Student: The target is a DUF5606 domain-containing protein from a Bacteroidota bacterium.

Target sequence: MDLSKIVSIAGKPGLFKVTGQGKNSVLVESLIDGKRFPTFSHHRMSTLAEISIFTTSEDRPLKDVFKNIFKEMGEQLDFDAKKLSPEQLKEKFAIAVPDFNEDAVYQSDMKKVFIWYSQLTEKQMLDFSDESEEMPSPETDDSTEEKTEDQVS

Starting binder: QRLSQDEIFRLLLEVVRRYRRHARRLRRNGEVRRIYRRFRFAFRRMVLGGEENVRVDSRELRRFVRFLRSQ

Modelled complex:
Amino acid sequence: MDLSKIVSIAGKPGLFKVTGQGKNSVLVESLIDGKRFPTFSHHRMSTLAEISIFTTSEDRPLKDVFKNIFKEMGEQLDFDAKKLSPEQLKEKFAIAVPDFNEDAVYQSDMKKVFIWYSQLTEKQMLDFSDESEEMPSPETDDSTEEKTEDQVS
Amino acid sequence: QRLSQDEIFRLLLEVVRRYRRHARRLRRNGEVRRIYRRFRFAFRRMVLGGEENVRVDSRELRRFVRFLRSQ
Repeated sequence: MDLSKIVSIAGKPGLFKVTGQGKNSVLVESLIDGKRFPTFSHHRMSTLAEISIFTTSEDRPLKDVFKNIFKEMGEQLDFDAKKLSPEQLKEKFAIAVPDFNEDAVYQSDMKKVFIWYSQLTEKQMLDFSDESEEMPSPETDDSTEEKTEDQVS
Repeated sequence: QRLSQDEIFRLLLEVVRRYRRHARRLRRNGEVRRIYRRFRFAFRRMVLGGEENVRVDSRELRRFVRFLRSQ
């Protein structure tokens, strides 16, 4: 799963995919309405690869959050995050990220994660072919884990 | 002196990108890691939270960006 070509732009609804590079711009296409336009330095744009969720230990990259949502809830969610009560939203989010930092992750963040997940799955932008459970497996935290931070948990 | 919120966003994004490039070395320095976490939190408020304005120390942010650029 590679989120480096999917971007969020402040003040603009939904997500965008990068379609090209201009002279001093990045070309994007809206996943909501398919409109294409250039983005410039004054746009507050970031890729989803730069986003993670605070946990009680190490931050969890958004790609790993999405993989766990797929594992626990499937490709299509059976709920609308915008319509859940605060308690219901927290319950759903705790399934996706059981160790999320309750002091640092707000209700609006939880909603955004689920809204983005649904938008991306509807456009078939997420690749779950490597979504096997071996990533959270305790077996991978053996003494050989000193090689990389990803292996240490 | 004071940075606009657009400038703050650009610098926070640069912080996230540059720290990630050298994360294995930089996270061993507890002070550097602690400073990074404050700026990354502010970055997430702007992106995930949709907050138009965040409060950050502009001089600290500029100094930390200069530090990261030298790595």

Tutor: Every structure and binding outcome here is computed rather than measured.

Student: Binder R27, in helix 1, rests against target E149. If the design acquires R27E, which way would binding move?

Tutor: Probably nowhere; the prediction stays flat, so we keep the starting design. E27 has no lasting target contact, which suggests the one with E149 contributes little.

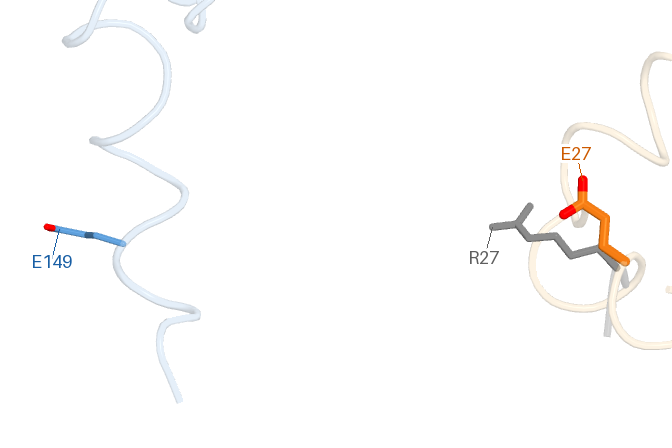
R27E beside target E149, with the old side chain gray, the new one orange and the target blue. Throughout, dashed lines are the polar contacts of just the one model drawn; the text counts only contacts that most of the models share.

Student: Assume F67W is introduced in helix 3, where F67 has no consistent target contact. Is binding predicted to drop?

Tutor: No, it's predicted to stay level, and we leave it out. The larger ring doesn't engage the target either.

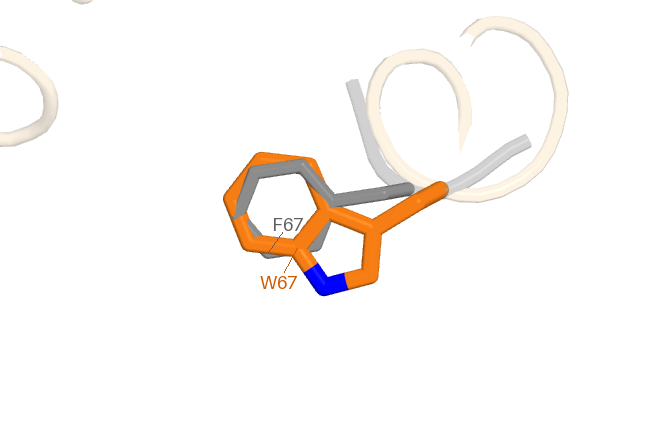
F67W, with no target residue close enough to draw.

Student: F9, in helix 1, lies against target R44 and M45. Does F9R make a better or a worse binder?

Tutor: A far worse one, by prediction, with no reliable placement on the target. Arginine probably loses the ring's packing while bringing positive charge near target R44.

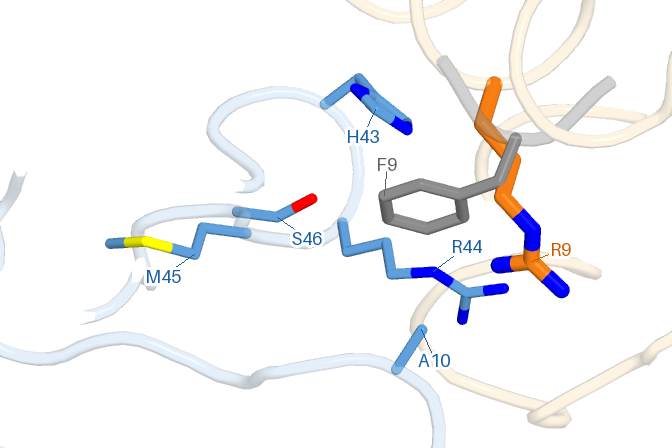
F9R with target A10, H43, R44, M45 and S46.

Student: Also in helix 1, R17 forms a salt bridge with target E50. Does F9H+R17M sacrifice binding strength?

Tutor: Yes, predicted strength falls sharply. H9 keeps the phenylalanine's partners and hydrogen-bonds to target S46, but M17 only grazes E50, and binder R20, F43 and M46 lose contacts. The missing salt bridge or the more polar ring could be responsible.

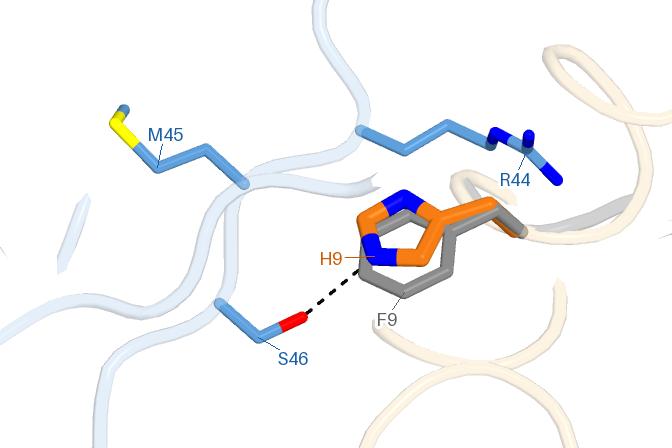
F9H with target R44, M45 and S46, the old binder overlaid on the new pose.

Student: In helix 2, R40 pairs with target D59. L48 nestles among target I51, D109, K112 and W116, its backbone hydrogen-bonding to K112. Would R40K+L48A compromise the hold?

Tutor: Yes, the modelled hold weakens. K40 keeps the salt bridge and adds contacts with target S52 and F54, while A48 merely brushes D109 and K112. I suspect alanine is too small, though neither substitution appears alone.

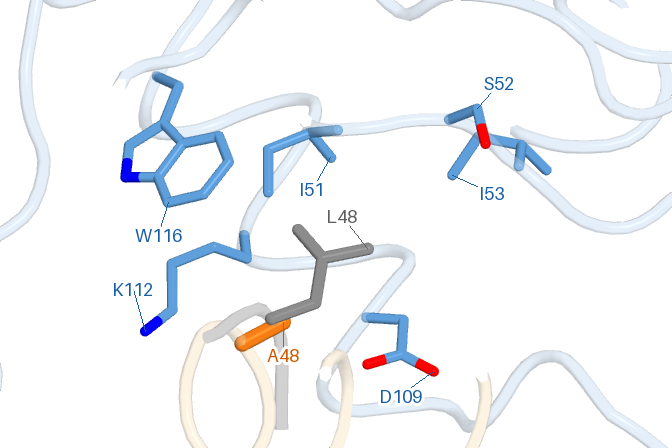
L48A with target I51, S52, I53, D109, K112 and W116.

Student: Back to R17 and its salt bridge to target E50. Where would R17P send binding?

Tutor: Steeply downward, most likely; no convincing complex emerges. Proline removes the charge and tends to disrupt helices, and either could matter.

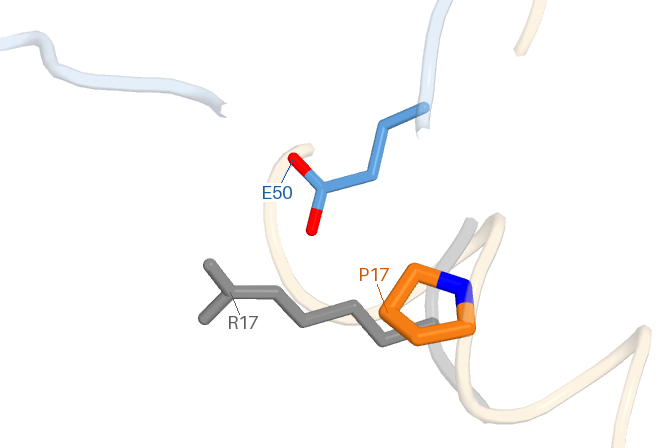
R17P near target E50, the variant overlaid on the earlier design's pose.

Student: D6, in helix 1, pairs with target R44, and L48 occupies the patch by target I51 and W116. With D6N+L48K, is binding predicted to drop?

Tutor: Yes, drastically, and the binder's position becomes uncertain. Asparagine cannot form the salt bridge, and lysine would put charge in a partly hydrophobic site beside target K112. I can't separate those effects.

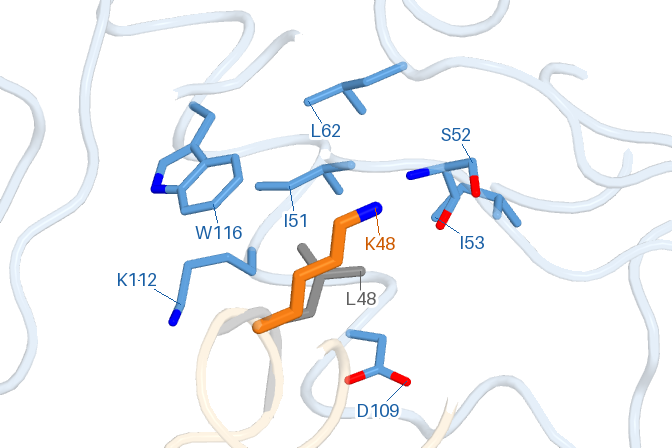
L48K with target I51, S52, I53, L62, D109, K112 and W116, the variant overlaid on the earlier design's pose.

Student: R10, in helix 1, just grazes target S41, while R38, in helix 2, has no stable target contact. Is R10H+R38E a better or a worse binder?

Tutor: A better one, as predicted, and it becomes the best design so far. H10 hydrogen-bonds to the backbone of target S41 and H43; E38 stays out of contact. Those bonds may help, as may less positive charge on an arginine-rich binder, but neither substitution can take sole credit.

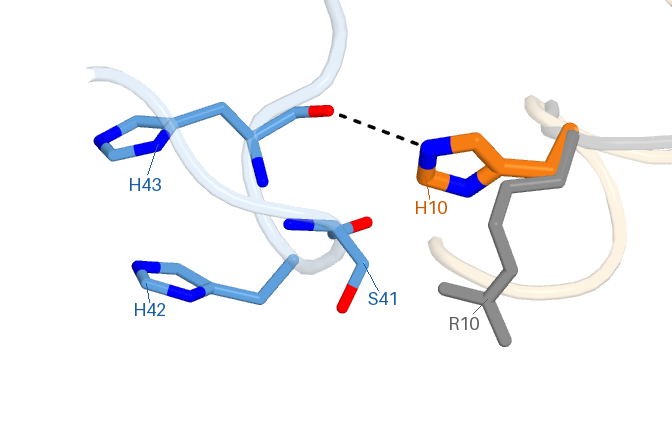
R10H with target S41, H42 and H43.

Student: F43, in helix 2, leans on target S46. Does F43H sacrifice strength?

Tutor: Yes, computed strength declines. H43 on the binder hydrogen-bonds to S46, and the pose shifts. Perhaps that bond doesn't repay the lost nonpolar packing.

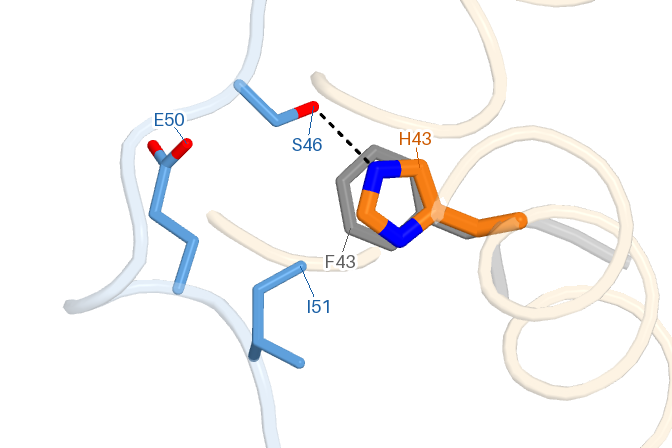
F43H with target S46, E50 and I51.

Student: Y19, in helix 1, has no regular target contact. R45, in helix 2, lies along target Y106 and pairs with D109. Would Y19H+R45G compromise the hold?

Tutor: Yes, severely in the prediction, which finds no dependable binding position. Glycine removes those side-chain contacts and may loosen the helix, although Y19H could contribute too.

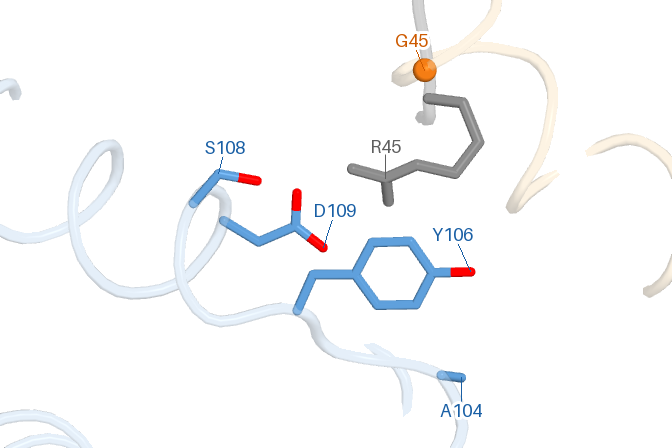
R45G with target A104, Y106, S108 and D109, the variant overlaid on the earlier design's pose.

Student: Binder E51, in the loop after helix 2, only skims target R44. If the best design so far acquires E51N, which way does binding move?

Tutor: Far downward, most likely. The pose shifts, with N51 lightly brushing target A10, G11 and R44. Such faint contacts don't explain the loss, though the negative charge or the loop's shape may matter.

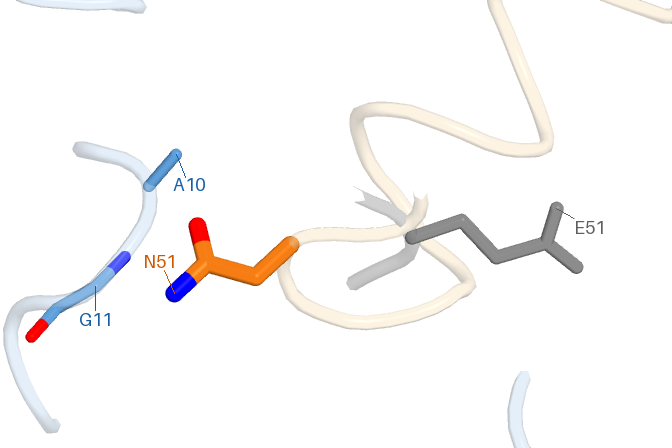
E51N with target A10 and G11.

Student: R40 now rests on target F54 as well as pairing with D59. Assuming R40L, is binding predicted to drop?

Tutor: No, it's predicted to rise, making this the best design so far. L40 touches both residues without the salt bridge, the pose shifts, and binder R37 also reaches F54. Leucine plausibly suits that aromatic surface better than a charged side chain.

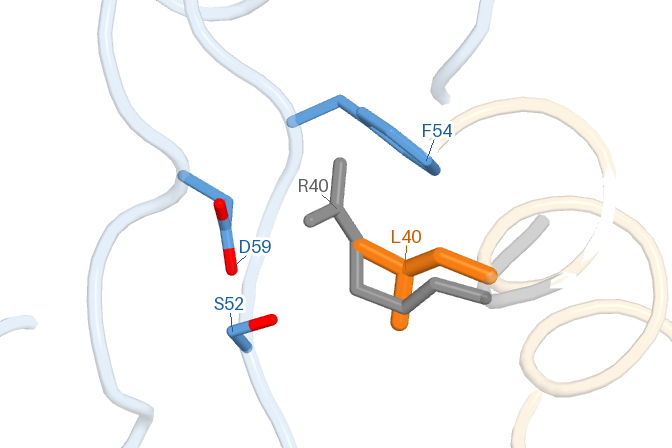
R40L with target S52, F54 and D59.

Student: V16, in helix 1, makes glancing contact with target E50. Does V16H give a better or a worse binder?

Tutor: A worse one, by prediction. H16 presses against E50 and hydrogen-bonds to its backbone, and binder G49 gains a backbone bond to target D109. But binder L13 loses E50, so the ring may be crowding out useful packing.

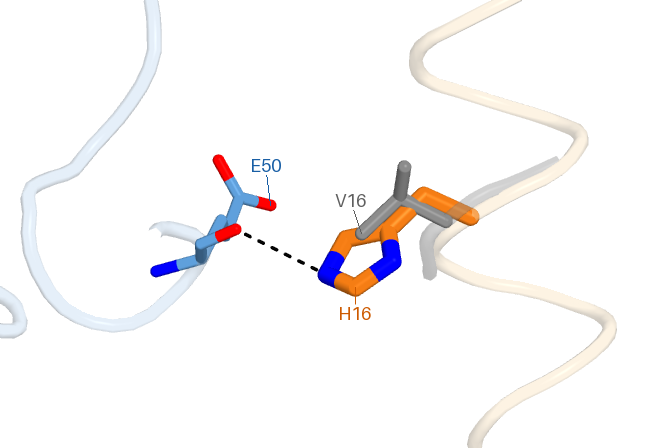
V16H with target E50.

Student: L48 still sits among target I51, D109, K112 and W116. Does L48Y sacrifice strength?

Tutor: Yes, a great deal of predicted strength. Y48 touches all of them plus I53, but no longer makes the backbone bond to K112. Tyrosine may be too bulky to seat properly.

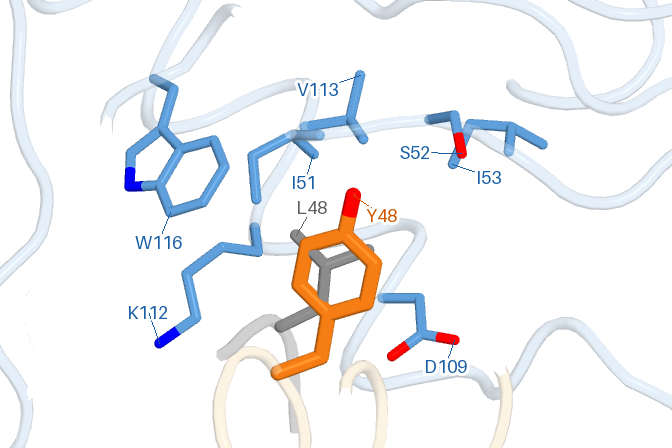
L48Y with target I51, S52, I53, D109, K112, V113 and W116.

Student: Binder R44, in helix 2, lies against target S52 and F54, hydrogen-bonding to the serine's side chain and backbone. Would R44N compromise the hold?

Tutor: Unlikely; the hold is predicted to tighten, and this becomes the best design so far. N44 retains only the bond to S52's backbone, and binder L48 stops packing against target K112. The contacts don't explain the gain, though a shorter side chain may make that bond with less flexibility to give up.

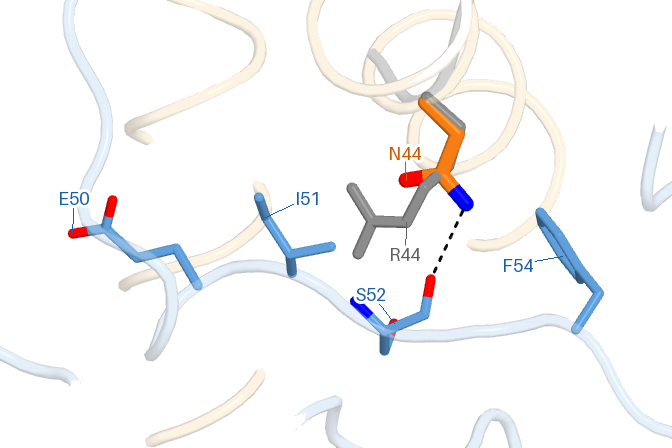
R44N with target E50, I51, S52 and F54.

Student: H10 currently hydrogen-bonds to the backbone of target S41. Where would binding go on reverting it with H10R?

Tutor: Probably nowhere, so H10 stays. Arginine makes the same bond in the model, suggesting histidine isn't essential in this design.

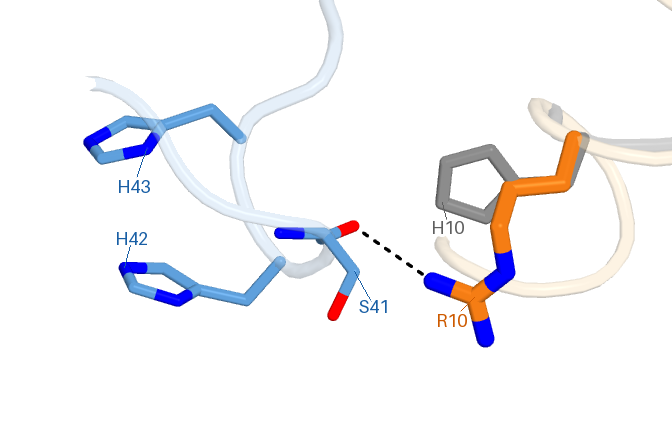
H10R with target S41, H42 and H43.

Student: L40 sits against target F54 and D59. Suppose we introduce L40Y: is binding predicted to drop?

Tutor: Yes, it is. Y40 keeps F54, leaves D59, and hydrogen-bonds to the backbone of target E50 and S52. Compact, nonpolar leucine seems to fit better than either tyrosine or arginine, despite their polar bonds.

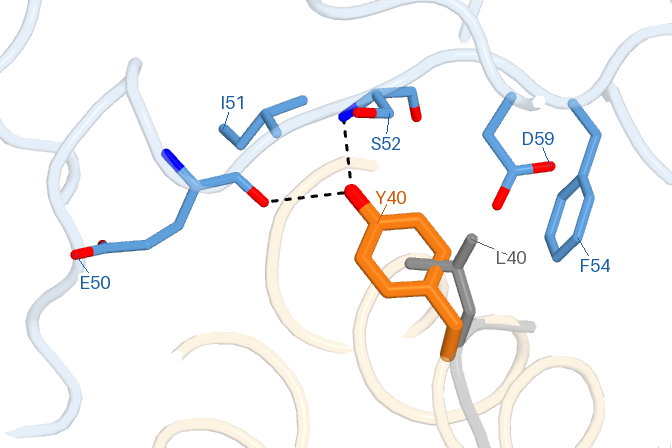
L40Y with target E50, I51, S52, F54 and D59.

Student: L48 now contacts target I51, D109 and W116, with its backbone bonded to K112. Is L48V a better or a worse binder?

Tutor: Neither; predicted binding is comparable, so L48 stays. V48 loses I51 and W116 but rests against D109 and K112 and keeps the backbone bond. That bond is absent with alanine and tyrosine, so a medium aliphatic side chain may be what positions it.

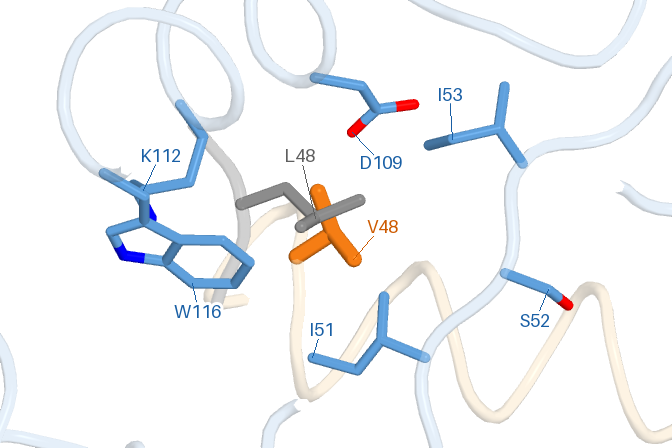
L48V with target I51, S52, I53, D109, K112 and W116.

Student: Which design is best overall?

Tutor: The one carrying R10H+R38E+R40L+R44N. It is predicted to bind far better than the start, with a confidently modelled interface.

Final binder: QRLSQDEIFHLLLEVVRRYRRHARRLRRNGEVRRIYREFLFAFNRMVLGGEENVRVDSRELRRFVRFLRSQ

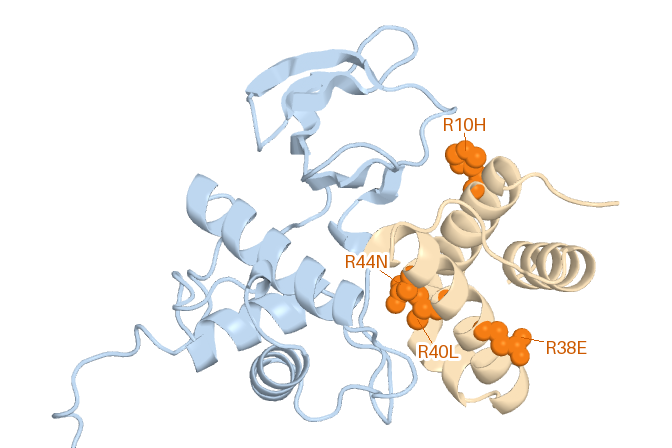
The final complex, with the target pale blue, the binder pale orange and the side chains that differ from the start as orange spheres.

Student: What does this target want from a binder?

Tutor: On helix 1, the predictions favor phenylalanine at 9 against target R44 and M45, and a hydrogen-bond donor at 10, histidine or arginine, for the backbone of S41. Around target E50, they favor keeping L13, a small V16 and the R17 salt bridge.

On helix 2, they favor leucine at 40 against target F54, alongside F41, with phenylalanine at 43 and asparagine at 44 for the backbone of target S52. Position 48 suits leucine or valine, its backbone bonded to target K112. Binder E51 is worth retaining, and probably so are the salt bridges from D6 to target R44 and from R45 to target D109, though these were only changed in combinations. Positions 27 and 67 tolerate the substitutions tried.

The predictions discourage arginine at 9, proline at 17, histidine at 16 or 43, and tyrosine at 40 or 48. Less certainly, they disfavor glycine at 45 and alanine or lysine at 48. Extra hydrogen bonds often accompany weaker predicted binding here, so a side chain's fit appears to matter more than how much it touches.